# Side-chain swaps in an antibody against a mitomycin resistance protein

The antibody Fv studied here covers a largely helical surface of a bacterial mitomycin resistance protein. The patch includes short loops and mixes polar and charged side chains with a few hydrophobic ones. All structures and outcomes below are computed predictions, untested in the laboratory.

Target sequence: MNPDKVDRSRVSTHTDLPNIGKAGAKDLELLGIHTPEQLKSQCPFEMYARLCQQTATRHDPCVIDVFISITRFINGEAPRPWWAYTAERKQVLQDKQ

Starting antibody: VH: QVQLQESGPGLVKPSETLSLTCTVSGFSIRYYSLHWVRQAPGKGLEWLGVIFYPGVTDYNTPFTSRLTISVDTSKNQFSLKLSSVTAADTAVYYCARQDSLALAHWGQGTLVTVSS VL: EIVLTQSPDFQSVTPKEKVTITCRASQSLSNSLHWYQQKPDQSPKLLIKHATTSESGIPSRFSGSGSGTDFTLTINSLEAEDAATYYCQQDLGFPWTFGQGTKLEIK

This is the structural model for those sequences.
């Protein structure tokens, strides 16, 4: 859903989350995540690694930014577009090198 | 090879603070959700709390006022502090790494006894 | 809080027999349930994740089934080394909770 349209009080399914469409919802189900609440304990970098492993595919790194956006949102942060997290993702991955 | 190891004092006096450190190797704690679980002698497993990216914590309800979980990414360590301990806090304490929503890797555990 | 109730609490079993352990949840979990084995004086070991998926390196005699509120861990042809306490655990909501445990002993 477009982050500007997200209503926290109406979030019940994956597509109610910021930056999540049908494809994103399918990815969350593959990860064993069936409800938005389950995201509270998720590390977005581990989610990305696990998605790549399970699909045998190297996904676009912006998927990490989407995962950051939804995990932060579910933990109380305002909904933001995924690209607001690109700099943070790049900094974290650079430190991993 | 993923390894977790608990360390800290085995004996703590009542009313004082129990403090434990989990040192990890084979992975960076920055990328994983990390849990503390305890087990009183002869009893079942009790989930205490989790710390996950970027330092967010969630604690089991009875512990919200006494428990602090923190991380030191530069040392690849995370820690537990439990204040105002009583004999009921005597237990084996485990650190564990979450993988695929399950606790896939566990430390060996450390017994902490609360006694005068 | 999601309550997990295991049955039985304790069972004395004969080697080579089939053993079933059940876990009932106070609300639907979908497949958000995991099984652990804890041998005496050892840390817990993940056996089954997401109700039915065996963790790497787990003997094929262990299997998990069920979804929703009723889950089963099955040990086909019990081995002496399987004497342990078994726990179910849910990850659907915080706090994460464990069942009370099922202790298996060998006759």
């Amino acid at each position: 859903m477009n982050p500007d349209k997200v209503d926290r009080s109406r979030v019940s399914t994956h597509t109610d989350l910021p930056n999540i469409g049908k494809a994103g919802a399918k990815d969350l189900e593959l990860l064993g995540i069936h409800t938005p609440e389950q995201l509270k304990s998720q590390c977005p970098f581990e989610m990305y690694a696990r998605l790549c492993q399970q699909t045998a595919t190297r996904h676009d790194p912006c998927v990490i930014d989407v995962f950051i956006s939804i995990t932060r949102f579910i933990n109380g942060e305002a909904p933001r577009p995924w690209w607001a997290y690109t700099a943070e993702r790049k900094q974290v991955l650079q430190d991993k090198q | 090879q993923v390894q977790l190891q608990e360390s800290g004092p085995g004996l703590v006096k009542p009313s004082e603070t129990l403090s434990l450190t989990c040192t990890v190797s084979g992975f960076s704690i920055r990328y994983y959700s990390l849990h503390w679980v305890r087990q009183a002698p002869g009893k079942g497993l009790e989930w205490l709390g989790v710390i996950f990216y970027p330092g967010v914590t969630d604690y089991n309800t009875p512990f919200t006022s006494r428990l602090t979980i923190s991380v030191d990414t530069s040392k690849n360590q995370f820690s537990l502090k439990l204040s105002s301990v009583t004999a009921a806090d005597t237990a084996v304490y485990y650190c564990a790494r979450q993988d695929s929503l399950a606790l896939a890797h566990w430390g060996q555990g450390t017994l902490v006894t609360v006694s005068s | 809080e999601i309550v997990l109730t295991q049955s039985p609490d304790f069972q004395s079993v004969t080697p080579k027999e089939k053993v079933t352990i059940t876990c009932r949840a106070s609300q639907s979990l979908s497949n958000s349930l995991h099984w652990y084995q804890q041998k005496p004086d050892q840390s817990p070991k993940l056996l089954i994740k997401h109700a039915t998926t065996s963790e790497s390196g787990i003997p094929s005699r262990f299997s998990g089934s069920g979804s929703g509120t009723d889950f089963t861990l099955t040990i086909n042809s019990l081995e002496a080394e399987d004497a342990a306490t078994y726990y179910c655990q849910q990850d659907l909501g915080f706090p994460w909770t464990f069942g009370q445990g099922t202790k298996l002993e060998i006759k």

Antibody residues are labelled heavy or light and numbered sequentially along each chain, not by an antibody numbering scheme. Each variant is built on the best design so far and compared with it, and its swaps are carried forward only where stated.

## Light Ser30Gly

Light Ser30, in CDR-L1, rests against target His34. With glycine in its place, predicted binding goes down.

The variant has no reliably modelled pose. Glycine removes the side chain and frees the backbone, so a lost contact or a looser loop could be responsible.

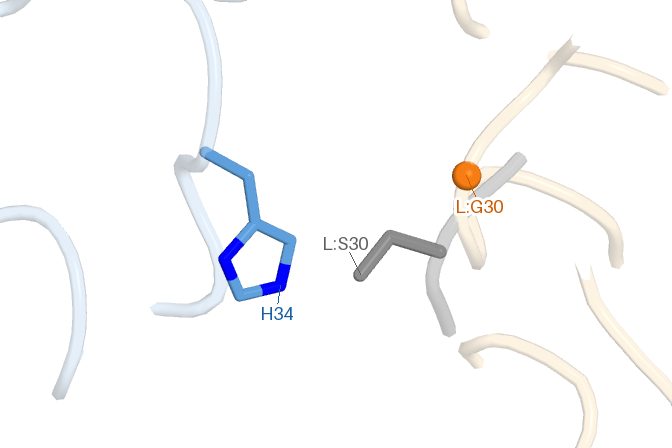
Light Ser30Gly beside target His34, with the old side chain in gray, the new residue in orange and the target in blue. Only one of the repeated predictions is pictured each time, with dashes for its possible hydrogen bonds; the description keeps to bonds found in a majority of the models.

## Heavy Ser33Gly + heavy Leu101Tyr + light Asp91Glu

Heavy Ser33 in CDR-H1 hydrogen-bonds to the backbone of target Ser41, and heavy Leu101 in CDR-H3 touches target Gly32 and Gln42. Light Asp91 in CDR-L3 hydrogen-bonds to target Gln38. If the antibody acquires all three swaps, the complex is expected to be far less stable.

The new contacts are uncertain. One swap removes a hydroxyl and two add bulk, but their effects cannot be separated.

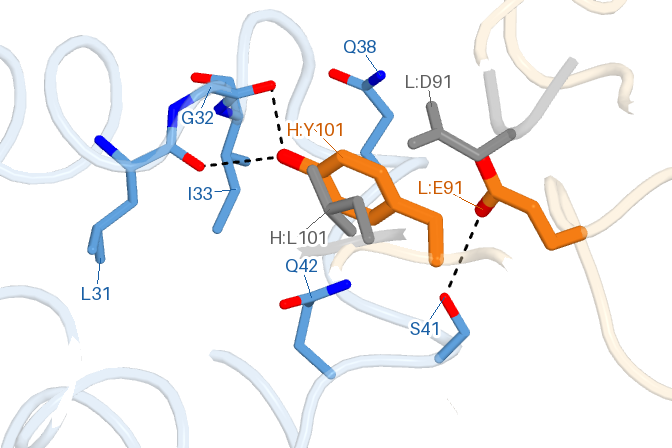
Heavy Leu101Tyr and light Asp91Glu, with target residues including Gly32, Gln38 and Gln42.

## Heavy Pro54Ile

Heavy Pro54, in CDR-H2, only grazes target Arg72. In the isoleucine variant, the predicted interaction is greatly strengthened, and this becomes the best design so far.

Heavy Ile54 lies against target Asn75. Elsewhere, heavy Tyr53 meets target Gln42, heavy Gln98 hydrogen-bonds to target Ser41, and the heavy Ser100 backbone bonds to target Gln42. Heavy Tyr31 and Tyr53 lose contact with target Phe45, as does heavy Tyr32 with target Glu46. Trading proline's rigid ring for a branched hydrophobic side chain may both extend the loop's reach and let the antibody settle differently.

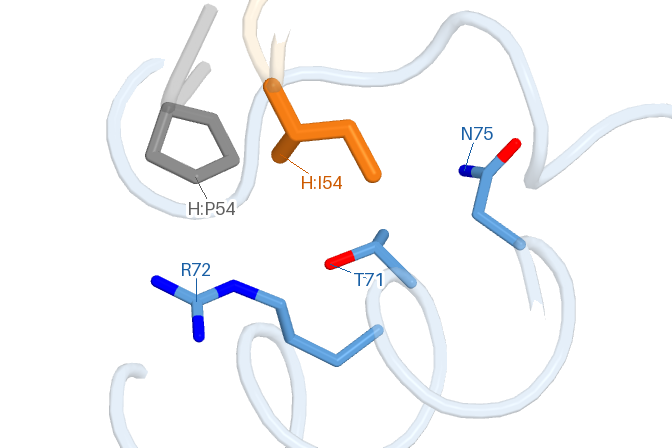
Heavy Pro54Ile with target Thr71, Arg72 and Asn75.

## Heavy Gln98Tyr + heavy Ser100Asp + light Asn31Tyr

In CDR-H3, heavy Gln98 and Ser100 make the hydrogen bonds just described, and the serine also touches target Arg50. Light Asn31 hydrogen-bonds to target His34. This set is predicted to underperform the best design so far by a wide margin.

No dependable pose emerges. Replacing two hydrogen-bonding amides with large rings may crowd the interface, though no single swap can be blamed.

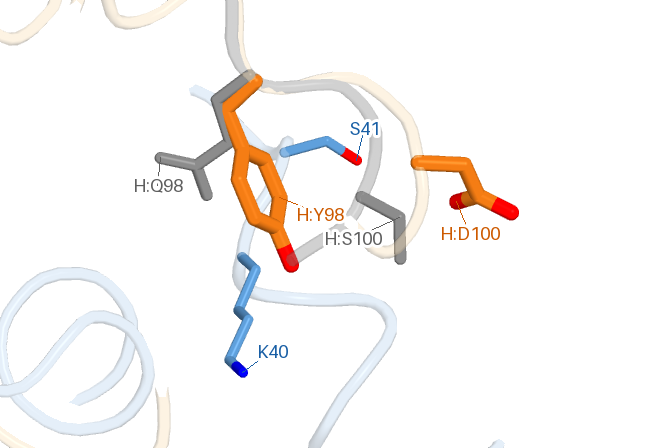
Heavy Ser100Asp and Gln98Tyr with target Lys40 and Ser41, the previous antibody overlaid on the new pose.

## Light Phe94Asn

Light Phe94, in CDR-L3, lies against target Glu37 and Lys40, and its backbone hydrogen-bonds to that glutamate. Introduced here, asparagine is a large setback for predicted binding.

The variant cannot be placed with confidence. A small amide probably cannot replace a broad ring against the nonpolar stretches of these charged side chains.

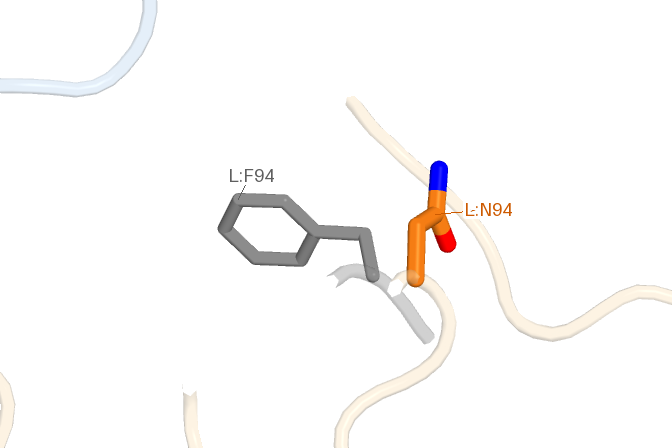
Light Phe94Asn, with the previous antibody overlaid on the new pose and no target residue near enough to draw.

## Light Ser30Tyr + light Leu92Phe + light Gly93Ile

Light Ser30 touches target His34, while in CDR-L3 light Leu92 meets target Thr35 and light Gly93 just brushes target Glu37. With all three enlarged, predicted binding drops sharply.

Light Tyr30 and Phe92 keep the same partners, and light Ile93 now presses against target Glu37. These contacts do not explain the loss.

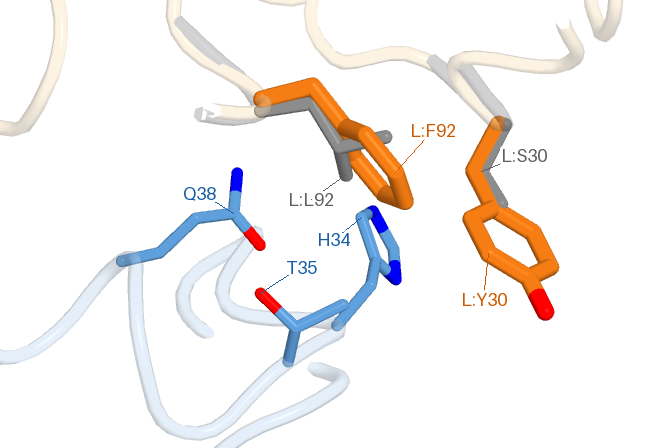
Light Leu92Phe and Ser30Tyr with target His34, Thr35 and Gln38.

## Heavy Tyr53Leu

Heavy Tyr53, in CDR-H2, spreads across target Gln42, Cys43 and Pro44. Should it become leucine, the complex is expected to be much less stable.

The resulting pose is uncertain. Aromatic rings often stack well against proline, and leucine, though hydrophobic, may lack the flat face and reach this site needs.

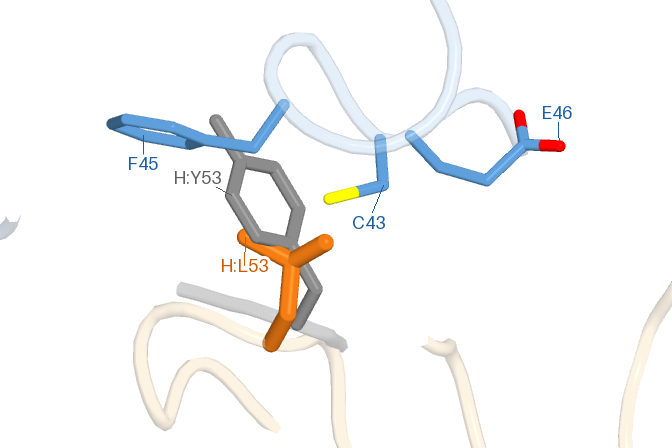
Heavy Tyr53Leu with target Cys43, Phe45 and Glu46, the previous antibody superimposed on the new pose.

## Heavy Tyr53Val + light Asp91Ser + light Phe94Arg

Heavy Tyr53 covers target Gln42 through Pro44, light Asp91 bonds to target Gln38, and light Phe94 contacts target Glu37 and Lys40. In this variant, the modelled interaction is greatly weakened.

There is no trustworthy pose to inspect. Losing two aromatic rings is a plausible cause, since replacing either alone is also unfavorable, but a combined result cannot judge each swap.

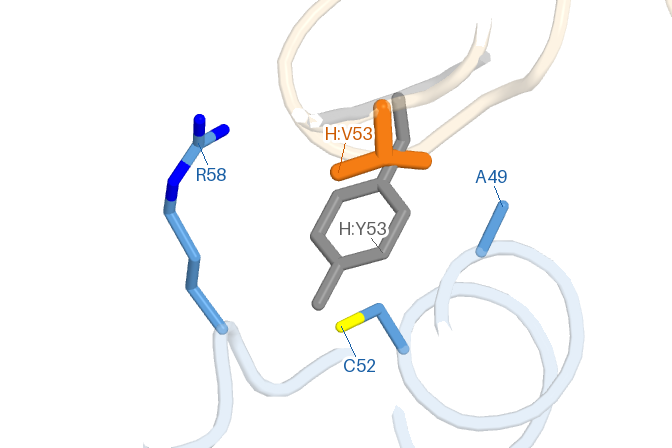
Heavy Tyr53Val with target Ala49, Cys52 and Arg58, the previous antibody overlaid on the new pose.

## Light Asp91Ser

Light Asp91, which hydrogen-bonds to target Gln38, now changes alone. The variant is predicted to outperform the best design so far, and the swap is carried forward alongside heavy Pro54Ile.

Light Ser91 bonds to target Gln38 through its own backbone. Heavy Leu101 trades target Gly32 for Gln38, and light Leu92 leaves target Thr35. Light Phe94 gains target Ser41 while losing its backbone bond to target Glu37. A small, neutral residue may let its neighbors fit better around the glutamine. Comparison with the preceding variant shows how a group of swaps can mask a helpful one.

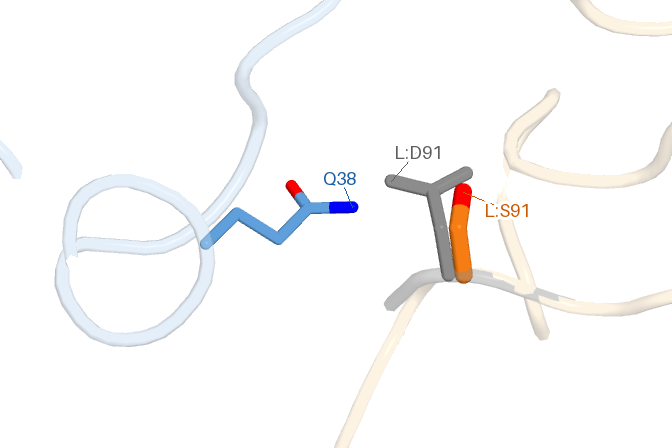
Light Asp91Ser with target Gln38.

## Heavy Gln98Ser + light Asn31His + light Phe94Arg

Heavy Gln98 hydrogen-bonds to target Ser41, which light Phe94 also touches. Light Asn31 both rests on and bonds to target His34. Introduced together, these swaps are a major setback for computed binding.

The new arrangement is unresolved. The earlier asparagine variant makes loss of the light Phe94 ring a suspect, but changing either amide could also matter.

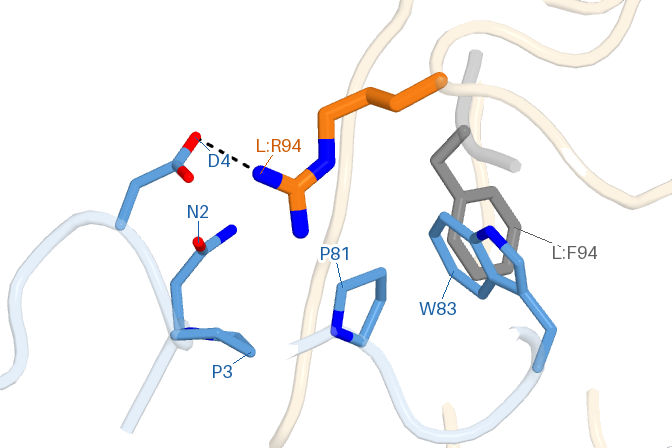
Light Phe94Arg with target Asn2, Pro3, Asp4, Pro81 and Trp83, the previous antibody superimposed on the new pose.

## Heavy Ser33Leu

Heavy Ser33 sits against target Ser41 and hydrogen-bonds to its backbone. With leucine here, predicted binding falls steeply.

The antibody's placement becomes unreliable. Leucine has no hydroxyl to make that bond and is probably too large to sit so near the target's main chain.

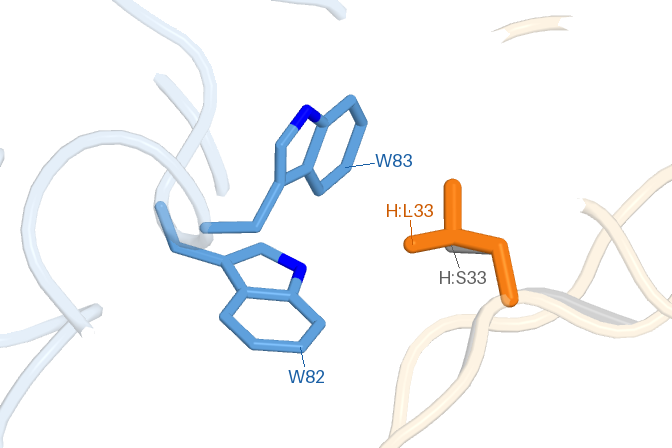
Heavy Ser33Leu with target Trp82 and Trp83, the previous antibody overlaid on the new pose.

## Heavy Ile54Glu

Heavy Ile54 leans on target Asn75. Assuming it becomes glutamate, the complex is predicted to be less stable.

Heavy Glu54 instead contacts target Arg72 and forms a salt bridge with it. Because water competes for charged groups, that pairing may be worth less than the isoleucine packing it replaces.

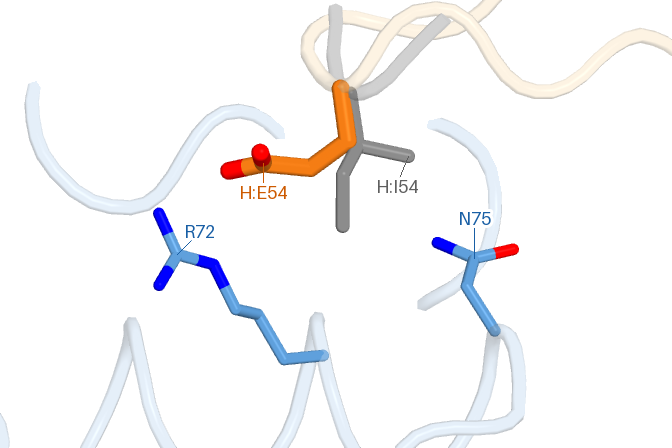
Heavy Ile54Glu with target Arg72 and Asn75.

## Light Ser32Asn

Light Ser32, in CDR-L1, hydrogen-bonds to target Gln38. In the asparagine variant, the computed interaction is much weaker.

Light Asn32 still bonds to target Gln38, so the contacts leave the result unexplained. The longer side chain may simply fit less comfortably.

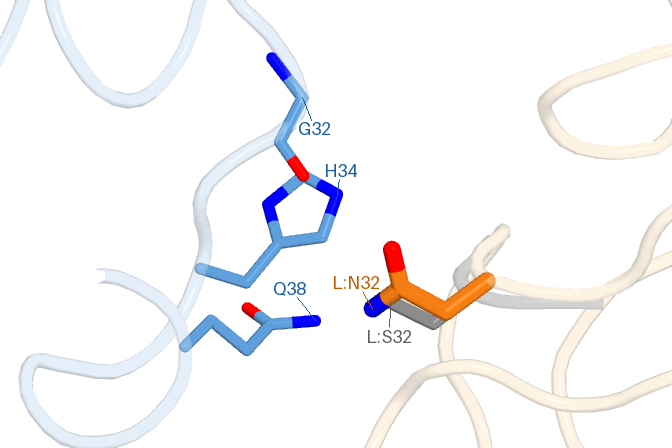
Light Ser32Asn with target Gly32, His34 and Gln38.

## Light Ser32Trp

The same serine, bonded to target Gln38, now becomes tryptophan. This variant is predicted to fall far short of the best design so far.

Its contacts cannot be assigned reliably. Together with the asparagine result, this suggests that light position 32 has little room for anything larger than serine.

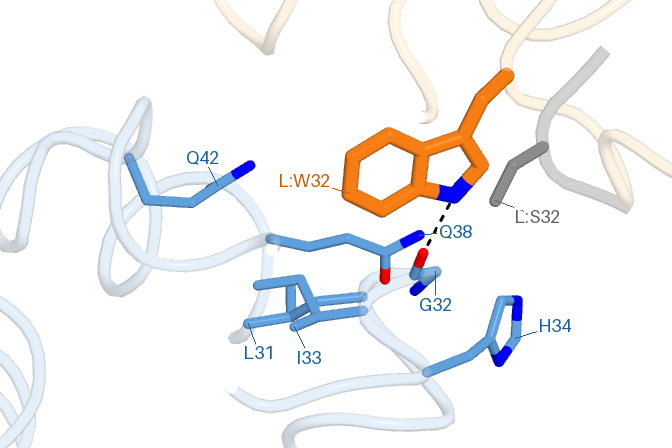
Light Ser32Trp with target residues including His34, Gln38 and Gln42.

## Heavy Tyr31Phe + heavy Phe52Asn + light Gly93Ser

Heavy Tyr31 in CDR-H1 touches target Val92, and heavy Phe52 in CDR-H2 lies against target Lys40 and Ser41. Light Gly93 has no consistent partner. Introduced together, these swaps improve predicted binding, and all three are kept.

Heavy Phe31 nestles among target Cys43, Phe45, Val92 and Lys96. Heavy Asn52 hydrogen-bonds to target Asn75 and the backbone of target Lys40, while heavy Asp58 gains a salt bridge to that lysine. Light Ser93 only skims target Glu37. Fuller hydrophobic packing and new polar bonds may both help, but no variant isolates either.

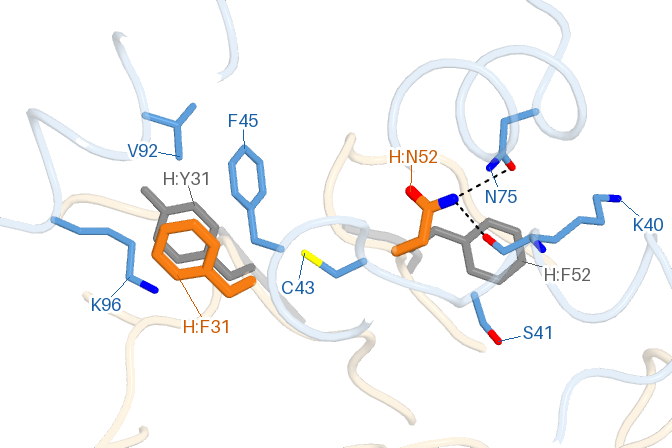
Heavy Tyr31Phe and Phe52Asn with target residues including Lys40, Phe45, Asn75 and Val92.

## The resulting design

The best design overall carries heavy Tyr31Phe + heavy Phe52Asn + heavy Pro54Ile + light Asp91Ser + light Gly93Ser. It is predicted to bind far better than the starting antibody, and its interface is modelled with confidence.

Final sequence: VH: QVQLQESGPGLVKPSETLSLTCTVSGFSIRFYSLHWVRQAPGKGLEWLGVINYIGVTDYNTPFTSRLTISVDTSKNQFSLKLSSVTAADTAVYYCARQDSLALAHWGQGTLVTVSS VL: EIVLTQSPDFQSVTPKEKVTITCRASQSLSNSLHWYQQKPDQSPKLLIKHATTSESGIPSRFSGSGSGTDFTLTINSLEAEDAATYYCQQSLSFPWTFGQGTKLEIK

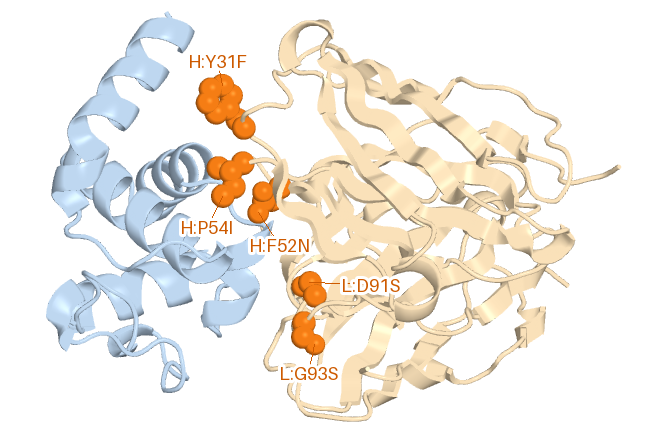
The whole final complex, with the target pale blue, the antibody pale orange and side chains that differ from the start as orange spheres.

## What this target wants from a binder

Around target Gln38 and Ser41, the predictions favor small, neutral, polar residues: serines at light 32, light 91 and heavy 33. Heavy Gln98, Ser100 and Leu101 add contacts nearby, while light Ser30 and Asn31 hold target His34.

Beside this polar center, they favor aromatic rings at heavy 53, against target Cys43 and Pro44, and at light 94, against target Ser41. Hydrophobic isoleucine is preferred at heavy 54, next to target Arg72 and Asn75. Heavy Phe31 and Asn52 appear to suit their hydrophobic and polar sites respectively, although they are supported only as a group with light Ser93.

The predictions argue against enlarging the serines at light 32 and heavy 33, removing the rings at heavy 53 and light 94, placing glycine at light 30, or trading packing for a salt bridge at heavy 54.